Interviewer: The target is the Streptococcus UPF0342 protein HF992_08010.

Target sequence: MSENIYDLANHLERAIRKLPEYEAVASAKKEIEQNPEAATLFKEYTDFQAELQGLMQTGQLPSQDLQDRMKELSQRLEANAIVSNYLVKQQQLSVYLSDIERIVFKPLQDLI

Starting nanobody, numbered sequentially: EVQLVESGGGLVQAGGSLRLSCVASGIKYPLYFLAWYRQPPGNERDWVATIYKKSTNYADSVKGRFTVSRDNAKNTLYLQMNSLEPEDTATYYCWDFSNDIWGQGTLVTVSS

Here is the predicted structure of the unmutated complex.
Amino acid sequence: MSENIYDLANHLERAIRKLPEYEAVASAKKEIEQNPEAATLFKEYTDFQAELQGLMQTGQLPSQDLQDRMKELSQRLEANAIVSNYLVKQQQLSVYLSDIERIVFKPLQDLI
Amino acid sequence: EVQLVESGGGLVQAGGSLRLSCVASGIKYPLYFLAWYRQPPGNERDWVATIYKKSTNYADSVKGRFTVSRDNAKNTLYLQMNSLEPEDTATYYCWDFSNDIWGQGTLVTVSS
Repeated sequence: MSENIYDLANHLERAIRKLPEYEAVASAKKEIEQNPEAATLFKEYTDFQAELQGLMQTGQLPSQDLQDRMKELSQRLEANAIVSNYLVKQQQLSVYLSDIERIVFKPLQDLI
Repeated sequence: EVQLVESGGGLVQAGGSLRLSCVASGIKYPLYFLAWYRQPPGNERDWVATIYKKSTNYADSVKGRFTVSRDNAKNTLYLQMNSLEPEDTATYYCWDFSNDIWGQGTLVTVSS
């Protein structure tokens, strides 16, 4: 039976959602949403990530002020167990997804 | 505690290639703003390349010759250096922006 490549991609997407690593991140995110202090800190973290991403797109290096802000934020992230747990779980899922991405892109890498 | 260890330096003829590695341990957050710097003999450290998430940026002097990449599963940052020139002679350092941590450096000497 022929398989539509988009059907296979949708099967992969559903399989990813069933991973214990995915479920761990989803649970940790829900904990953040239920805790106002964690939710506020998480918003600061995501806003800061957007700022860093924007800086990389312009090709500019981070200023000393930006580095100081990141250091202060990192200390607050480390001190909040709910947000820290999310970040650890998100990192674990990210590593897993990087392995899958490498497999998916292998055919292209073979042609370069 | 984050630690960075560079390796892969050495003596190479002009026009040659080297691949440097920076192995990271103790990374706590997915704020992977990592960079390569180099310090030519008797000079200040100069920025070489930066990677944040999947975004990369390069100093003009190395653009097209150097490629930064990372392997999240191994917590390793790479610098592929091609078409090396004597002015690329320097101690190369890996830097973690988030923690303001430097590695010990690895010496690259490019001879004519």

Every structure and binding outcome here is predicted rather than measured.

How does the first trial, Y29F+P30E+N57V+F97D, compare with the starting design?

Designer: Far behind in predicted binding, so the start remains the template, our best design so far. Originally, binder Tyr29 and Pro30 lie against target Leu87, binder Asn57 hydrogen-bonds to the target's Gly59 backbone, and CDR3's Phe97 rests among target Pro62, Leu66, Gln67 and Met70. The variant cannot be placed reliably. Burying a charge at 97 is a plausible cause, but no edit is isolated.

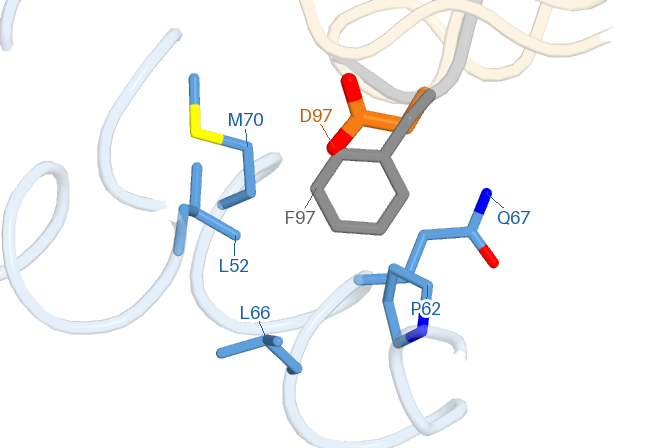
F97D overlaid on the earlier pose, with the old side chain gray, the new one orange, and target Leu52, Pro62, Leu66, Gln67 and Met70 blue. Only one of the repeated predictions is pictured each time, with dashes for its possible hydrogen bonds; the discussion ignores those that don't recur across predictions.

Interviewer: Could F33R boost affinity?

Designer: No, predicted binding falls sharply, and the template stays. Phe33 in CDR1 covers target Leu52, Met56 and Pro62. With arginine, no dependable pose emerges, probably because this oily patch cannot compensate its charge.

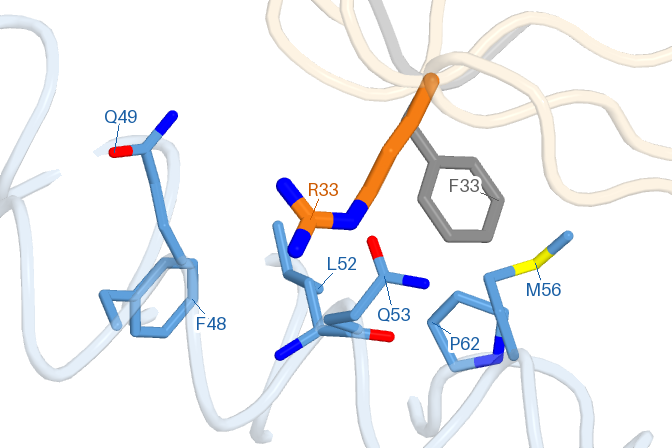
F33R overlaid on the earlier pose, near target Leu52, Met56 and Pro62.

Interviewer: How would you classify F97Q?

Designer: Strongly affinity-reducing in the prediction, so it is dropped. The binder loses its defined pose. Glutamine is uncharged, but may still be too polar to replace a ring beside target Pro62, Leu66 and Met70.

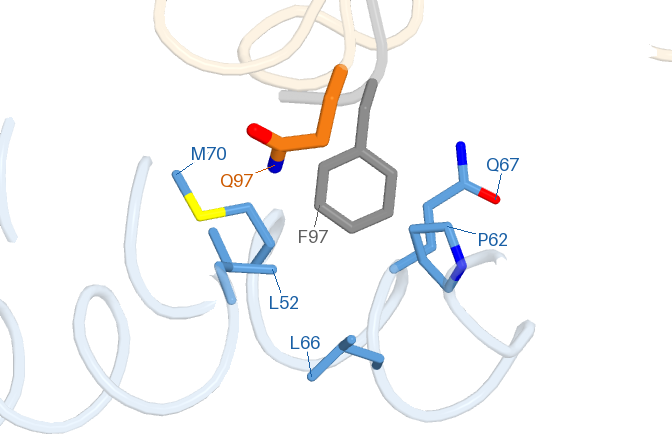
F97Q overlaid on the earlier pose, near target Pro62, Leu66, Gln67 and Met70.

Interviewer: How does F97M stack up against the template?

Designer: Ahead on predicted binding, and it becomes the template. Methionine keeps the contacts with target Pro62, Gln67 and Met70 while giving up Leu66. Binder Asn57 also shifts its hydrogen bond from the backbone of target Gly59 to that of Met56. Methionine is nonpolar, unlike glutamine, and may adapt to this site better than a rigid ring.

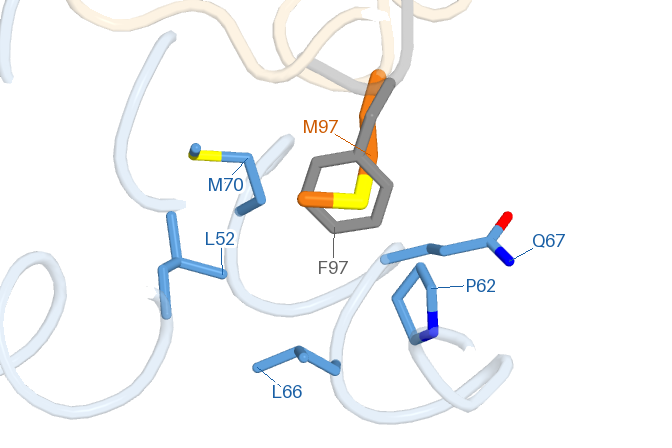
F97M among target Leu52, Pro62, Leu66, Gln67 and Met70.

Interviewer: Could K28V+Y29L+K54N+D100T strengthen binding?

Designer: No, binding is expected to weaken, and none is kept. Binder residue 29 trades target Glu78, Leu87 and Val88 for Ser74 and Leu77, while CDR2's residue 54 loses its salt bridge to target Glu101. The new Val28 and Thr100 meet target Glu78 and Lys71, respectively. The lost charge pair may matter, though the effects cannot be separated.

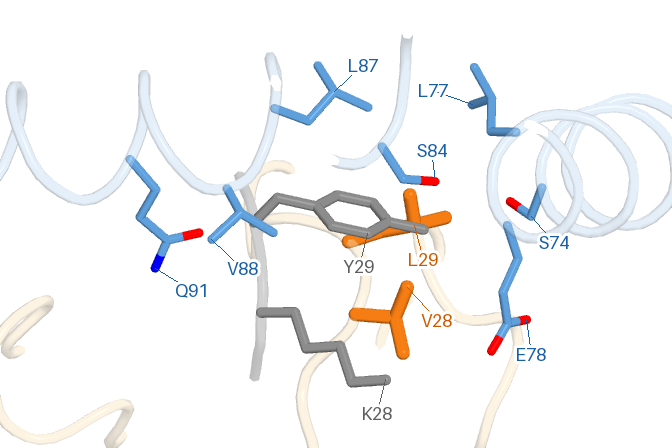
Y29L and K28V near target Ser74, Leu77, Glu78, Leu87 and Val88.

Interviewer: Is K54R enhancing, reducing or neutral?

Designer: Neutral for predicted affinity, so lysine stays. Arginine makes the same salt bridge with target Glu101, suggesting that either positive side chain serves.

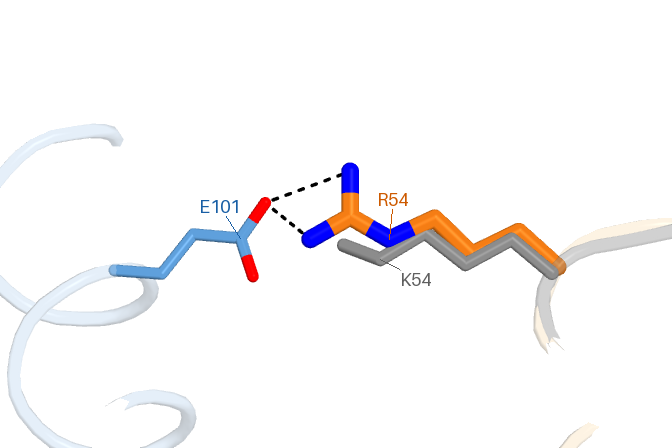
K54R beside target Glu101.

Interviewer: Where does F33Y+N99R stand against the template?

Designer: Ahead on modelled binding, and both edits carry forward. Binder Tyr33 holds on to target Leu52 and Pro62 but releases Met56. In CDR3, Asn99 has no lasting partner, whereas arginine grazes target Lys71 and Ser74. Binder Tyr29 gains a hydrogen bond to target Ser74, and binder Met97 reaches target Leu52. These adjustments may help, but neither edit earns the credit alone.

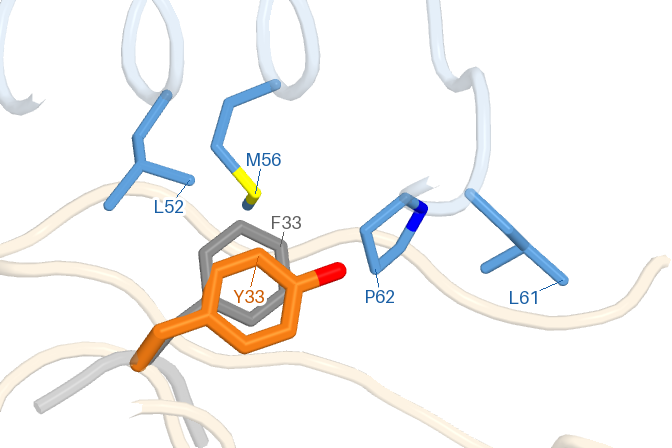
F33Y near target Leu52, Met56, Leu61 and Pro62.

Interviewer: Could Y52E improve binding?

Designer: No, predicted binding drops steeply, so tyrosine stays. In CDR2, Tyr52 lies across target Leu52, Gln53 and Met56. Glutamate loses Gln53, and the binder's hydrogen bonds to target Ser74 from Tyr29 and Ser98 disappear. A carboxylate probably suits the remaining hydrophobic neighbours poorly.

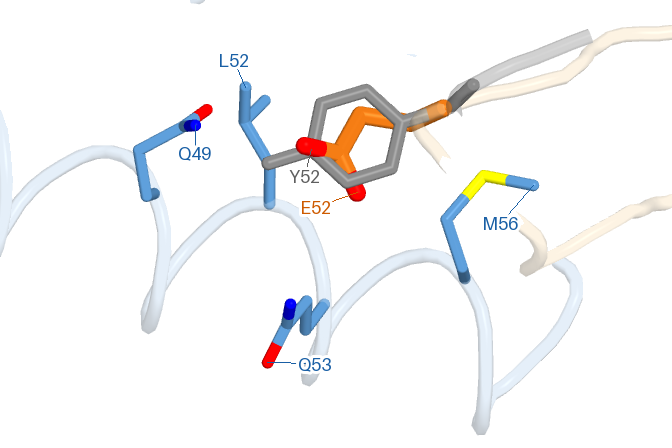
Y52E near target Gln49, Leu52, Gln53 and Met56.

Interviewer: How would you classify K28M?

Designer: Affinity-enhancing in the prediction, and it joins the template. This CDR1 lysine only skims target Glu78 and Val88, and methionine only skims Gln91, so direct contacts explain little. Elsewhere, packing appears between binder Leu31 and target Tyr45 and between binder Ala73 and target Val95, while other contacts fade.

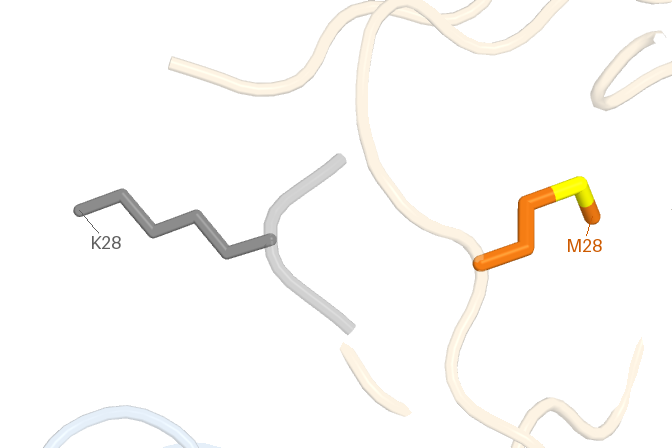
K28M with the old binder overlaid on the new pose and no target residue close enough to draw.

Interviewer: How does Y32D compare with the template?

Designer: Roughly level in predicted binding, so the template is unchanged. Neither side chain at this CDR1 position engages the target consistently, which may be why such different chemistry is tolerated.

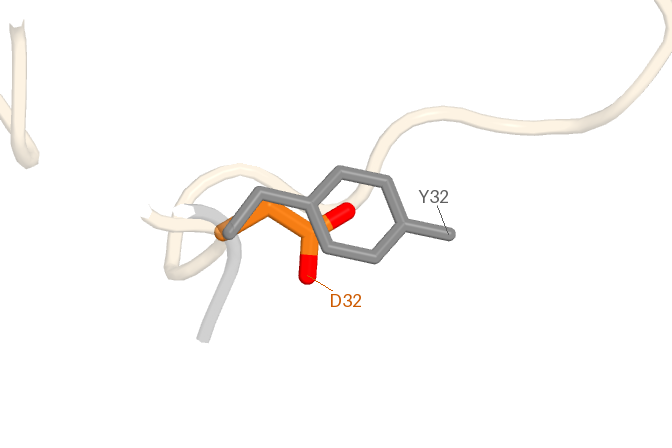
Y32D, with no target residue close enough to draw.

Interviewer: Could Y52N raise affinity?

Designer: No, a large loss is predicted, and it is discarded. Without the ring against target Leu52, Gln53 and Met56, the binder's placement becomes uncertain. Both glutamate and neutral asparagine fare badly, suggesting that tyrosine's broad surface matters beyond simply avoiding charge.

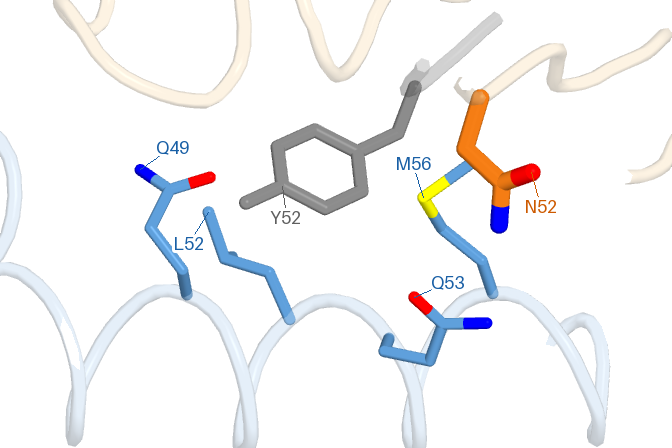
Y52N near target Gln49, Leu52, Gln53 and Met56.

Interviewer: Is P30I+L31N+Y32D+S98N enhancing, reducing or neutral?

Designer: Enhancing for predicted affinity, and all four enter the template. In CDR1, Pro30's glancing contacts give way to Ile30 resting on target Ser94 and bonding through its backbone to target Gln91. Where Leu31 leans on target Tyr45, asparagine hydrogen-bonds to target Tyr45 and Gln90. Binder Asp32 has no stable partner, and Asn98 preserves serine's contacts with target Met70 and Ser74. Better polar pairing around CDR1 could explain the gain, which belongs to the whole set.

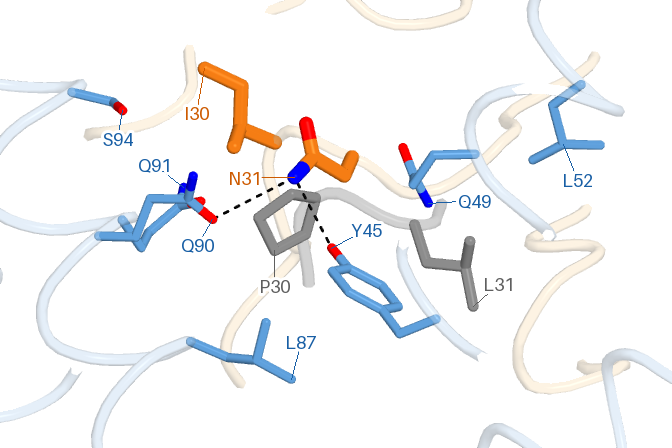
L31N and P30I near target Tyr45, Gln49, Gln90, Gln91 and Ser94.

Interviewer: How does Y33V stack up?

Designer: About level on computed binding, so tyrosine remains. Valine keeps target Leu52 and exchanges Pro62 for Met70. Given arginine's result, this position seems to need hydrophobic character more than a ring.

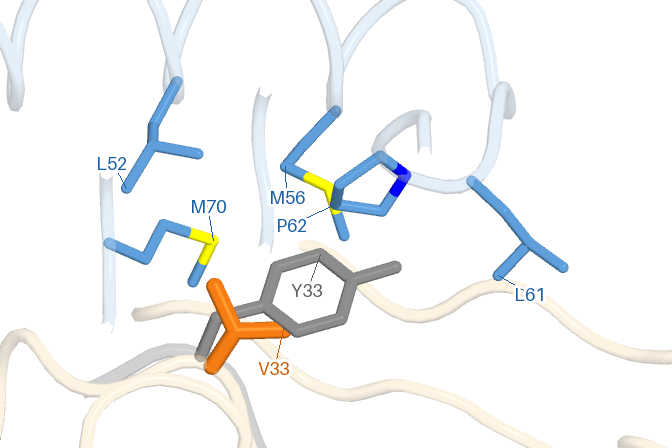
Y33V near target Leu52, Met56, Pro62 and Met70.

Interviewer: Could N31S+R99S boost binding?

Designer: No, predicted binding declines, and the template holds. Binder residue 31 loses its hydrogen bonds to target Tyr45 and Gln90, and residue 99 loses the salt bridge it now makes with target Glu78. Serine is probably too short for these roles, though either loss could dominate.

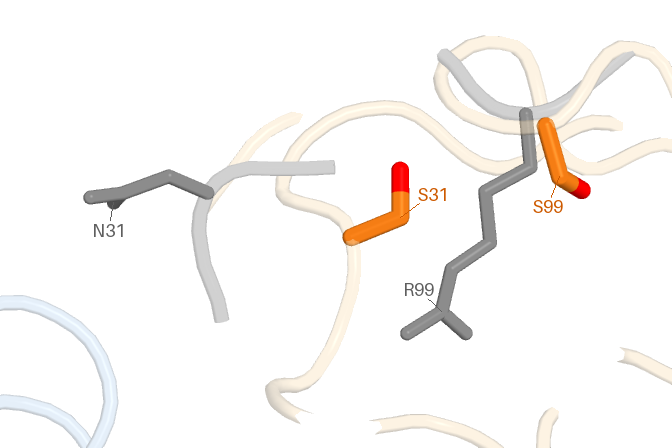
N31S and R99S with the old binder overlaid on the new pose and no target residue close enough to draw.

Interviewer: How would you classify D100N?

Designer: Affinity-reducing by prediction, so aspartate stays. CDR3's Asp100 forms a salt bridge with target Lys71. Asparagine still touches that lysine and bonds to the target's Gln67 backbone, but this apparently cannot replace the charge pairing.

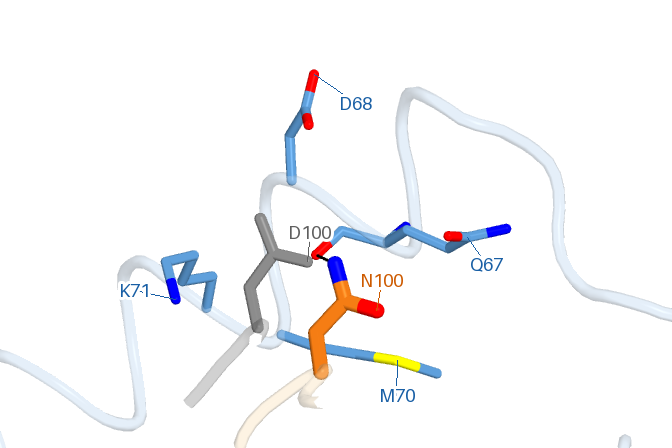
D100N near target Gln67, Asp68, Met70 and Lys71.

Interviewer: Where does M28K stand against the template?

Designer: Ahead on predicted binding, so lysine returns to the template. Binder Met28's backbone bond to target Gln91 gives way to faint contacts with target Glu78, Val88 and Gln91. Meanwhile, framework Asn72 and Asn75 bond to Gln91, and framework Ala73 meets target Val95. Since the opposite swap helps in the earlier loop, the preference probably depends on the neighbouring CDR1 residues.

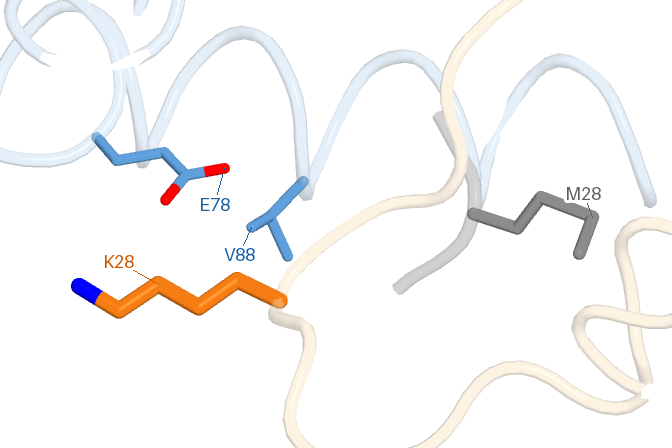
M28K near target Glu78 and Val88, with the old binder overlaid on the new pose.

Interviewer: Could I30A increase affinity?

Designer: No, binding is predicted to weaken, and isoleucine stays. Both residues bond to target Gln91 through their backbone, so that contact does not explain it. Binder Tyr52 loses a hydrogen bond to target Gln49, though other contacts appear; the larger side chain may help position the loop.

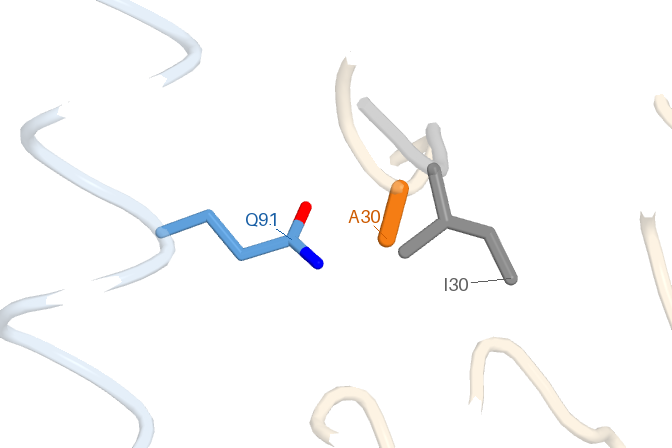
I30A beside target Gln91.

Interviewer: Which design is best overall?

Designer: The one carrying P30I+L31N+Y32D+F33Y+F97M+S98N+N99R. It is predicted to bind far better than the start, with a confidently modelled interface.

Final sequence: EVQLVESGGGLVQAGGSLRLSCVASGIKYINDYLAWYRQPPGNERDWVATIYKKSTNYADSVKGRFTVSRDNAKNTLYLQMNSLEPEDTATYYCWDMNRDIWGQGTLVTVSS

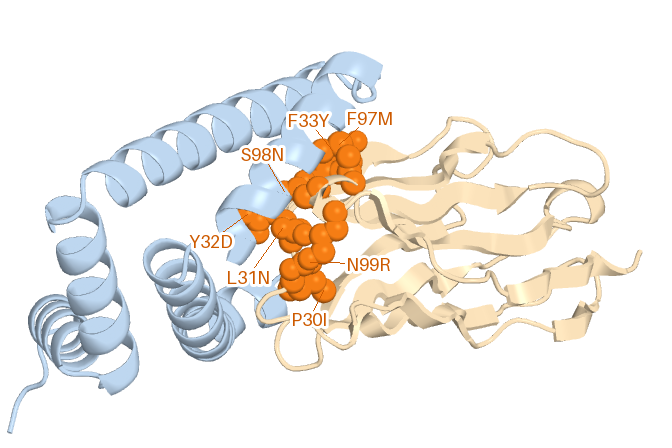
The final complex, with the target pale blue, the binder pale orange and side chains that differ from the start as orange spheres.

Interviewer: What does this target want from a binder?

Designer: The predictions favor hydrophobic cover over target Leu52, Met56, Pro62 and Met70, supplied by tyrosine at binder position 52, methionine at 97, and a ring or valine at 33. Around that core they favor complementary charges: lysine or arginine at 54 for target Glu101, arginine at 99 for target Glu78, and aspartate at 100 for target Lys71.

In CDR1, they prefer isoleucine to alanine at 30, within a loop offering hydrogen bonds. In the final model, binder Ile30's backbone pairs with target Gln91, and binder Asp32 with target Gln49. Position 28 depends on its surroundings.

They argue against charged or amide side chains in the core, against neutralizing Asp100, and against shortening binder residues 31 and 99 together.